The target is an ASCH domain-containing protein. The site in question combines an exposed, partly aromatic loop with neighboring helices and is rich in acidic side chains.

Target sequence: MTSESTPPADFASLPWAEFGFPGPLRDQLVGAILDGSKTSTTGLVVDYEHEGEALPEAGDRLVVVDSDERPVVVIEVTGVRVVPLADVDLAHVVDEGEGDTSVAEWRAGHERFWHGEEVRRALEDPGFTVDDTTQVVLERFRLIADLRLDDRSDANTP

Starting design, a 74-residue minibinder: GLHAGDGRIMKALLRYLLRELLEREPEVRGLSARDAARVFMAYVREQTENEYERGPPLSYAVRVYREFMEEEAR

Co-folded model of the target and the binder:
Amino acid sequence: MTSESTPPADFASLPWAEFGFPGPLRDQLVGAILDGSKTSTTGLVVDYEHEGEALPEAGDRLVVVDSDERPVVVIEVTGVRVVPLADVDLAHVVDEGEGDTSVAEWRAGHERFWHGEEVRRALEDPGFTVDDTTQVVLERFRLIADLRLDDRSDANTP
Amino acid sequence: GLHAGDGRIMKALLRYLLRELLEREPEVRGLSARDAARVFMAYVREQTENEYERGPPLSYAVRVYREFMEEEAR
């Protein structure tokens, strides 16, 4: 149902969705978006606050870029929940597309990342930790255009 | 670890590291964007875990650098 009712827009004006650093991680995440296994992502409310950015909203559209900074798909946010970390549900976890099969597995991996030096530096908080009450942003999204199928998408790349 | 890092956190890290680099090595501001980005890439690799051994590509680092400098100039 993504045909003429959601035609490829002028994606040059849309903000980029950048998953991970360019390289193997981004390739994995973008691949999962493209094959449909990744339809959710998780952020930290404190990250939005630190960057002074508004939370995402349903209807927001973004251009996903690959590791060569080429637009590959347009996604649309279909839902946003702000919940305590303790309330993250299995459906969201599976839809992250990272191969986690339980919330516990997903949480262990994410806590390892969130408690790392990179996140502490990014948030400028050397003691940063998460716990059951930490507010997380759970986004769901859907693909609305596959830009790889249209040669003209390369002409719109900055 | 191998997990889906939010690209927002990774970009925030790069912006933090670039600010830190420019404070420590202010002469970087006098380089071309490409040369500044090369120094920045080396700094990022030095300051991060080795899970992604190559770090960001040069073009990505140039973009982050230019965006940072444009925001700072406002």

All structures and outcomes here are computed predictions, and none is an experimental measurement.

In the starting model, the binder's first helix lies across target F21, F113 and E118, while helix 5 reaches target W16, E18 and E69. Each step mutates the best design so far and is compared with it.

## Step 1: R63Q

R63Q is predicted to be deleterious. In helix 5, binder R63 rests against target W16 and forms salt bridges with target E18 and E69. Glutamine is shorter and uncharged, so it probably cannot hold this acidic patch in the same way. The variant has no reliable pose in which to check that, and arginine stays.

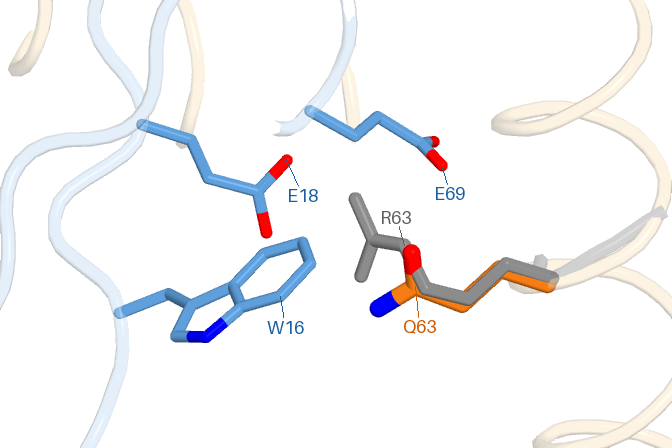
R63Q overlaid on the earlier pose, with the old side chain in gray, the new one in orange and target W16, E18 and E69 in blue. These views use one predicted model apiece and draw its polar contacts as dashes; the discussion ignores those that don't recur across predictions.

## Step 2: G1S

Predicted binding is essentially unchanged by G1S. Neither glycine nor serine at the binder's N-terminus keeps a steady contact with the target, so the added hydroxyl has no obvious partner. Some packing shifts elsewhere, and the mutation is not kept.

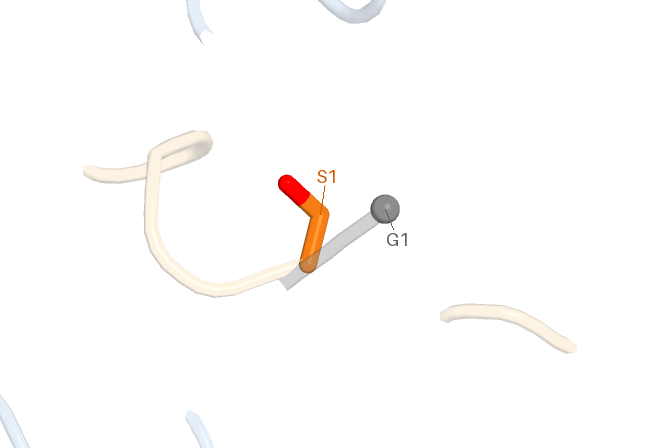
G1S, with no target residue near enough to be drawn.

## Step 3: G7V

G7V is predicted to be neutral. Binder G7, in helix 1, makes a backbone-to-backbone hydrogen bond with target E18, whereas valine packs against target E18 and G20. Binder Y60 also loses its backbone hydrogen bond to target E69. The new packing may only offset the lost bonding, and the starting design stays in place.

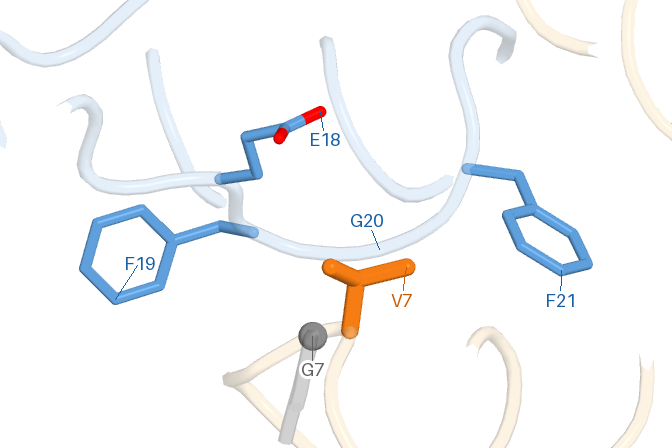
G7V beside target E18, F19, G20 and F21.

## Step 4: A4R/L17M

The calculation strongly disfavors A4R/L17M. Binder A4, in the N-terminal loop, sits against target E98 and makes a backbone hydrogen bond to it, while L17 in helix 1 only grazes target R121. The variant cannot be placed with confidence. Arginine may be too bulky for the alanine's spot despite its complementary charge, but the two mutations are not tested separately.

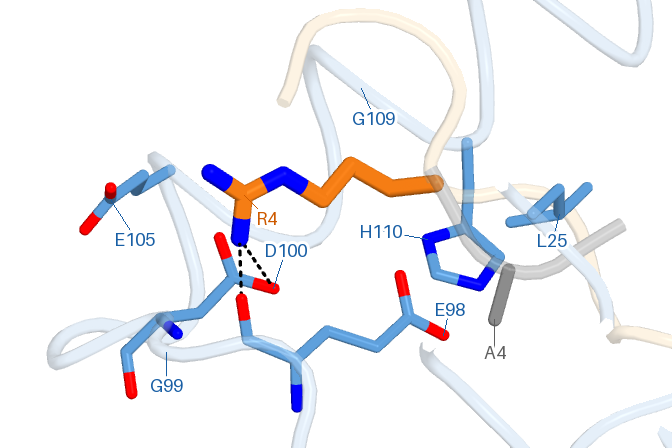
A4R among target residues including L25, E98, D100 and H110.

## Step 5: G5D/R8K

G5D/R8K is expected to leave affinity about where it is. Binder G5 makes only glancing contact from its loop, while aspartate gains a salt bridge with target K38, a hydrogen bond to T41 and packing against L29. However, it also lands near the like charges of target E96 and E98. In helix 1, K8 keeps arginine's salt bridge with target E53 but gives up target D47 and Y48. Gains and losses plausibly cancel, and neither mutation is kept.

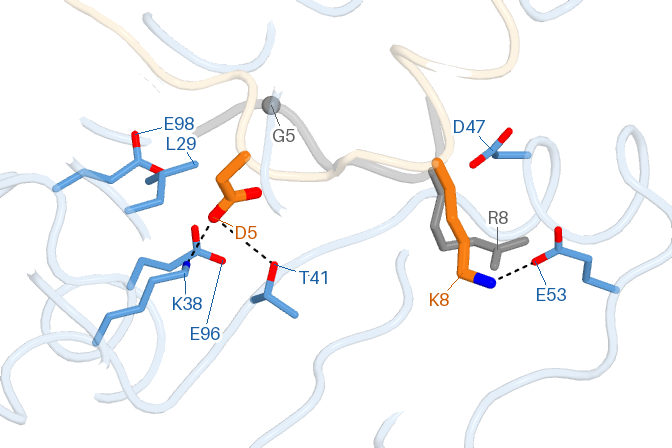
G5D/R8K with target L29, K38, T41, D47, E53, E96 and E98.

## Step 6: D6Y/I9N

The D6Y/I9N variant is expected to be a weaker binder. Binder D6 only brushes the target from the loop, but I9 in helix 1 lies against target D47, F113 and V119. A polar amide seems ill suited to that largely hydrophobic patch, and tyrosine could crowd the loop. Without a dependable pose for the variant, either explanation remains possible.

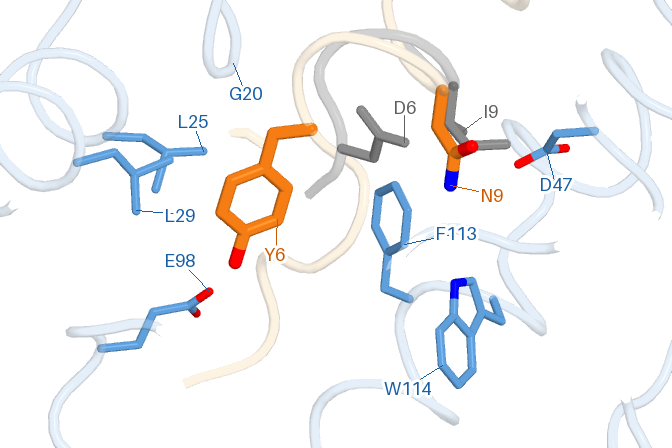
D6Y/I9N near target residues including G20, D47, F113 and W114.

## Step 7: R63L

R63L is predicted to be strongly deleterious. Leucine cannot reproduce binder R63's salt bridges with target E18 and E69, and no trustworthy pose emerges. Together with R63Q, this suggests that the position needs arginine's charge and reach, and that a hydrophobic group beside target W16 is not enough.

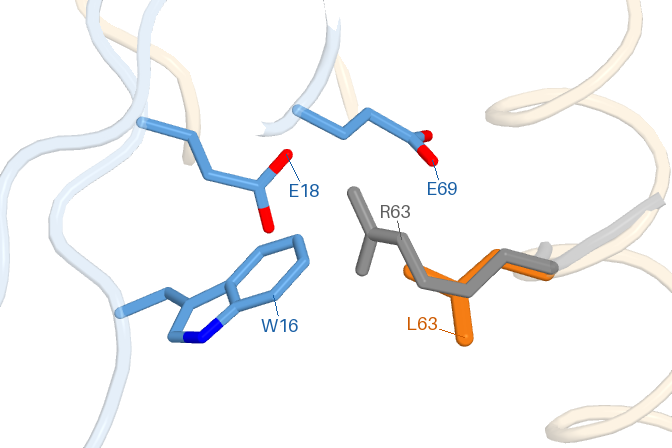
R63L overlaid on the earlier pose, next to target W16, E18 and E69.

## Step 8: Y16V/E53L

Y16V/E53L is expected to enhance affinity. In helix 1, binder Y16 lies against target R121 and E124, which valine hardly reaches. In helix 4, binder E53 has no steady partner, whereas leucine packs against target F21 and E118.

Replacing a carboxylate with a nonpolar group near this aromatic and acidic surface could explain the gain, although neither mutation is isolated. Contacts also change elsewhere, with binder H3 gaining a hydrogen bond to target E98 and binder Y60 losing its own to target E18. Both mutations are carried forward.

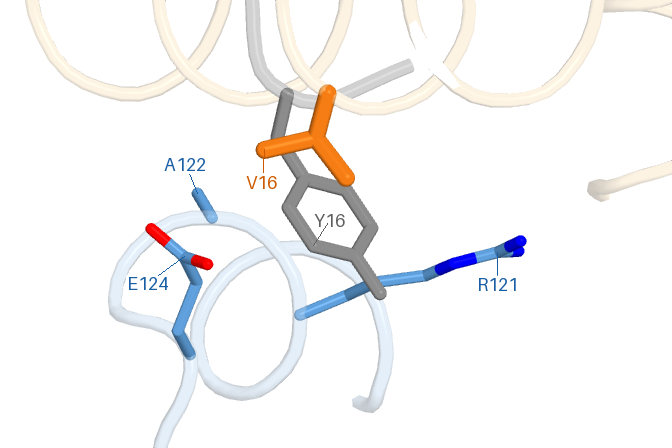
Y16V facing target R121, A122 and E124.

## Step 9: H3Y/I9L

The calculation is indifferent to H3Y/I9L. Tyrosine in the binder's N-terminal loop keeps histidine's contact with target H110 but drops the hydrogen bond to target E98. In helix 1, leucine still meets target D47, V119 and L123, though no longer F113. The lost contacts do not explain a neutral result, but the similar hydrophobic character at position 9 may help. The pair is not kept.

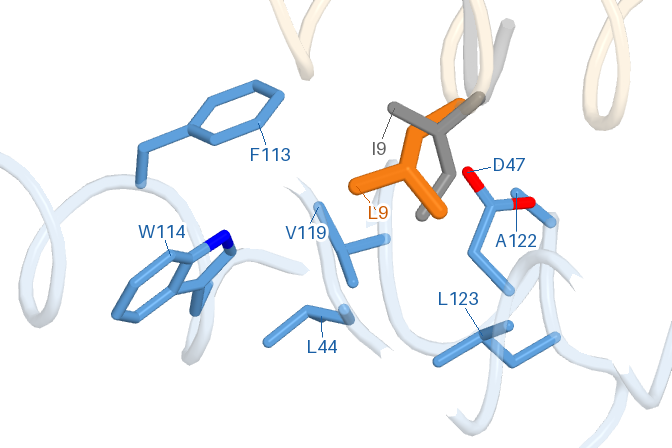
I9L amid target residues including D47, F113, V119 and L123.

## Step 10: N50Y

N50Y is predicted to be neutral. This binder loop position leans on target E118 as either asparagine or tyrosine, so the ring finds no new partner. Binder Y52 picks up target F21 while binder H3 loses target E98 and H110, possibly an even trade. Asparagine stays.

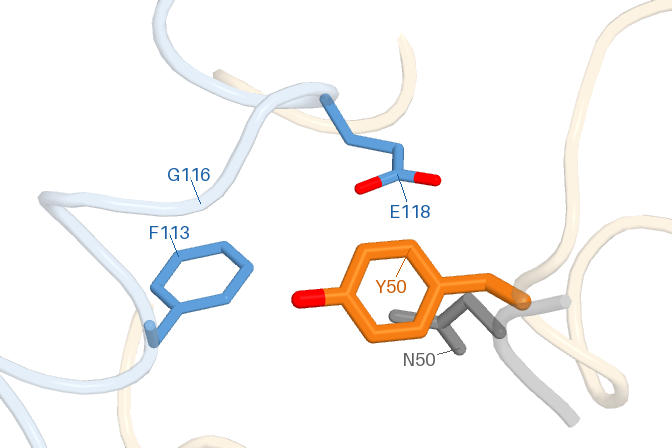
N50Y alongside target F113, G116 and E118.

## Step 11: P56L

Predicted binding is improved by P56L. Both residues contact target F21 from the binder loop before helix 5. Leucine may cover the aromatic ring better, or removing proline may let the loop settle differently. The packing around target F21 does rearrange, with binder Y52 joining and L14 leaving, but the contacts do not settle the cause. P56L joins the best design so far.

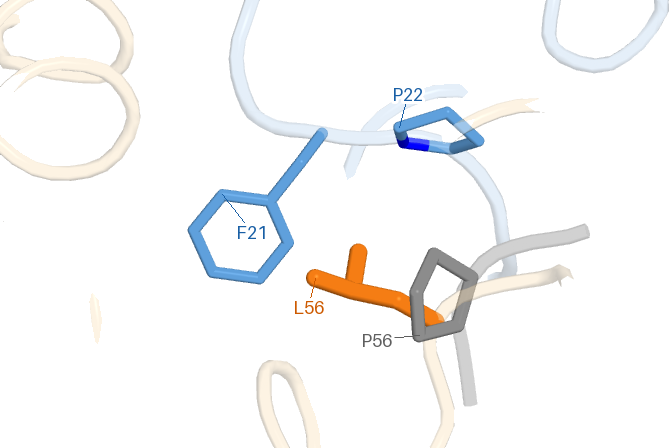
P56L next to target F21 and P22.

## Step 12: L13Y

L13Y is favored by the calculation and is carried forward. In helix 1, binder L13 touches target E118, R121 and A122, and tyrosine keeps E118 and R121. A broad ring with a polar tip may suit these long, charged side chains better than leucine does. That is only an inference, since no new contact appears and some are lost elsewhere.

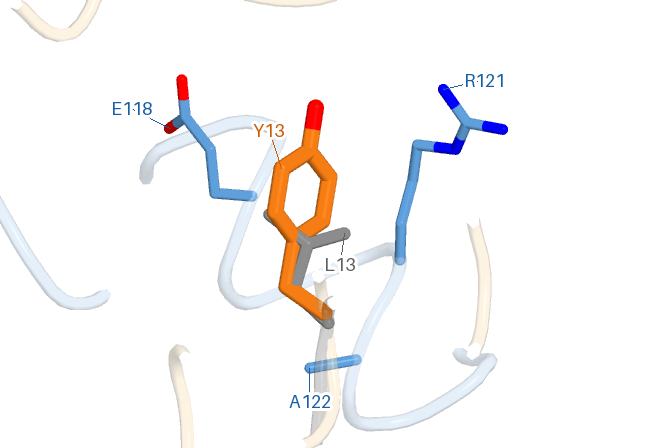
L13Y against target E118, R121 and A122.

## Step 13: T48N/P57F

T48N/P57F is expected to reduce affinity. Both positions lie in binder loops. Asparagine preserves threonine's hydrogen bond to target E118 but not its packing, while phenylalanine extends proline's contact with target P22 to G23 and S67. Binder M10 also loses target V119, and binder Q47 loses a hydrogen bond to target R121. Those losses, or a less rigid loop, may outweigh the ring's wider reach.

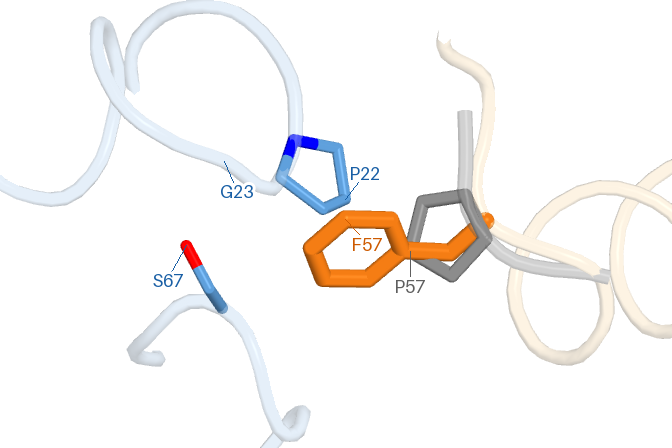
P57F with target P22, G23 and S67.

## Step 14: L53I/S59R

L53I/S59R makes no appreciable difference to predicted binding. Isoleucine in helix 4 maintains leucine's contact with target F21 and adds target E118. In helix 5, binder S59 has no steady partner, whereas arginine hydrogen bonds to the backbone of target D68 and forms a salt bridge with target E69. Exposed charge pairs often barely repay the cost of shedding water, which may apply here. Neither mutation is kept.

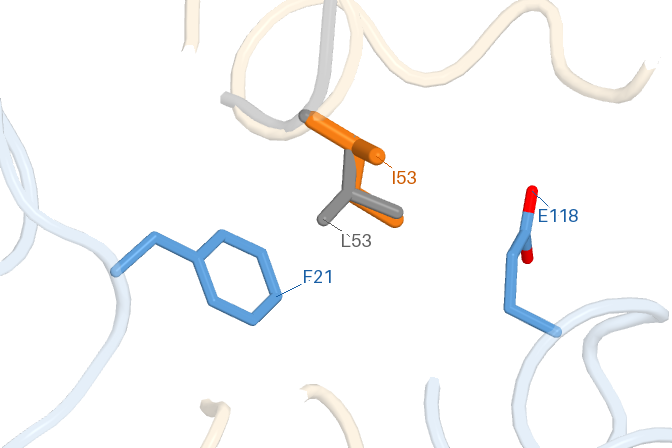
L53I near target F21 and E118.

## Step 15: G1S

On the updated background, G1S is again predicted to be neutral. Serine now skims target D100, G109 and R112, where glycine has no lasting contact. Such light contact at the binder's chain end seems to count for little, and glycine stays.

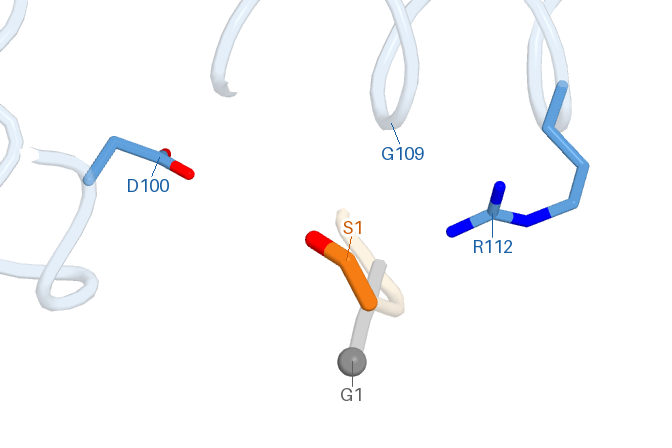
G1S with target D100, G109 and R112.

## Step 16: K11R/L17F

Predicted binding is reduced by K11R/L17F. Both mutations are in helix 1, where arginine retains lysine's salt bridge with target E18. Phenylalanine presses against target E118 and R121, whereas leucine scarcely meets R121. The pose also shifts, so that binder R8 loses target D47 and Y48, and binder I9 loses target F113. The extra bulk may displace the helix, though neither mutation can be blamed alone.

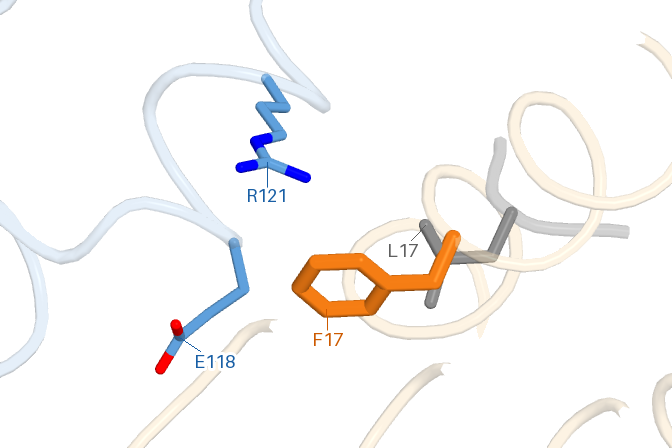
L17F beside target E118 and R121.

## Step 17: G7V/E20D

G7V/E20D is predicted to be beneficial, and both helix 1 mutations are kept. Valine again exchanges glycine's backbone hydrogen bond for packing against target E18 and G20, and aspartate holds glutamate's salt bridge with target R121 on a shorter side chain. Binder K11 gains contact with target F21, and binder Y60 regains its hydrogen bond to target E18. Since G7V alone is neutral in step 3, the gain could come from E20D, from the pairing, or from valine fitting the newer background better.

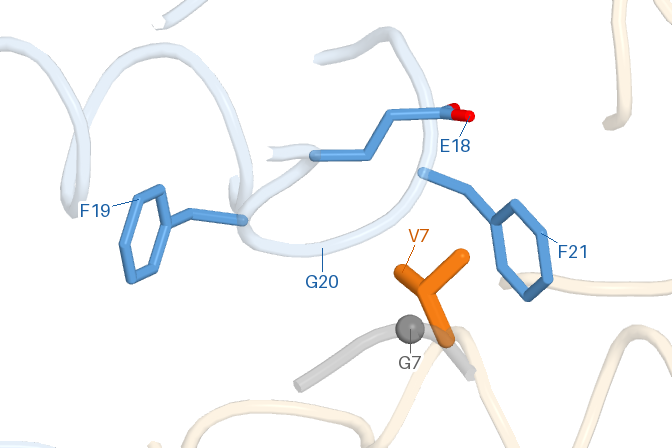
G7V against target E18, F19, G20 and F21.

## Step 18: L2Q/Y13H

L2Q/Y13H is disfavored by the calculation. Binder L2 packs against target L25, while glutamine merely grazes target E98, and nearby binder A4 loses target L29. In helix 1, histidine keeps tyrosine's partners and adds target A122 and a hydrogen bond to target R121. Weaker hydrophobic anchoring of the N-terminal loop is a plausible cause, but the smaller ring at position 13 could also contribute.

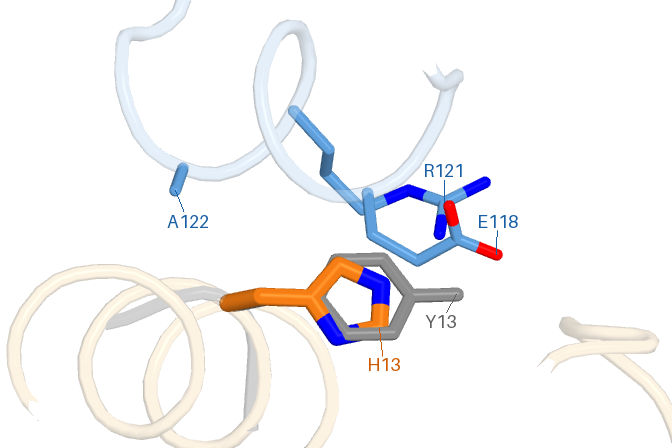
Y13H facing target E118, R121 and A122.

## The final design and what the target wants

The best design overall comes from step 17 and carries G7V/L13Y/Y16V/E20D/E53L/P56L. It is expected to be a much stronger binder than the start, and its interface is modelled with confidence.

Final sequence: GLHAGDVRIMKAYLRVLLRDLLEREPEVRGLSARDAARVFMAYVREQTENEYLRGLPLSYAVRVYREFMEEEAR

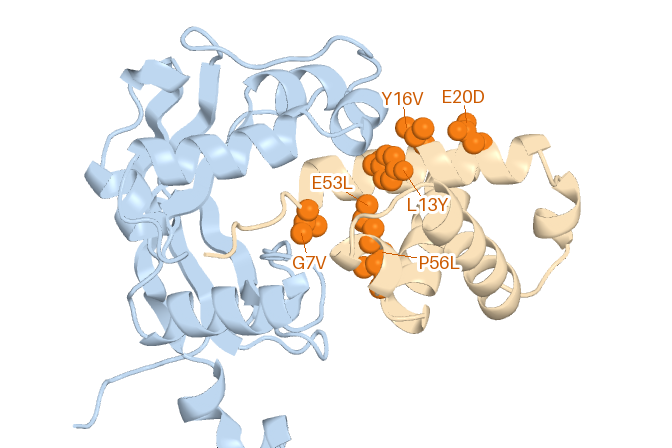
The final complex, with the target in pale blue, the binder in pale orange and the side chains that differ from the start as orange spheres.

The predictions favor hydrophobic cover over target F21 and P22, supplied by binder M10, L14, L53, L56, P57 and Y60. They also favor tyrosine over leucine at binder position 13, against target E118 and R121. Of the retained mutations, only P56L and L13Y show a predicted benefit on their own. The favored design also places an aliphatic side chain at position 9 against target V119, leucine at position 2 against target L25, and a small residue at position 4 beside target E98.

Around that core, the predictions favor complementary charges. Binder R63, bridging target E18 and E69, has the clearest support. Binder R8, K11 and R15 meet target carboxylates too, and binder D20 pairs with target R121.

The calculations argue most directly against uncharged replacements for binder R63. Paired mutations also warn, less certainly, against bulk at binder positions 4, 6, 17 and 57 and against polar residues at 2 and 9. Extra contacts alone do not ensure better predicted affinity, especially when existing ones are disturbed.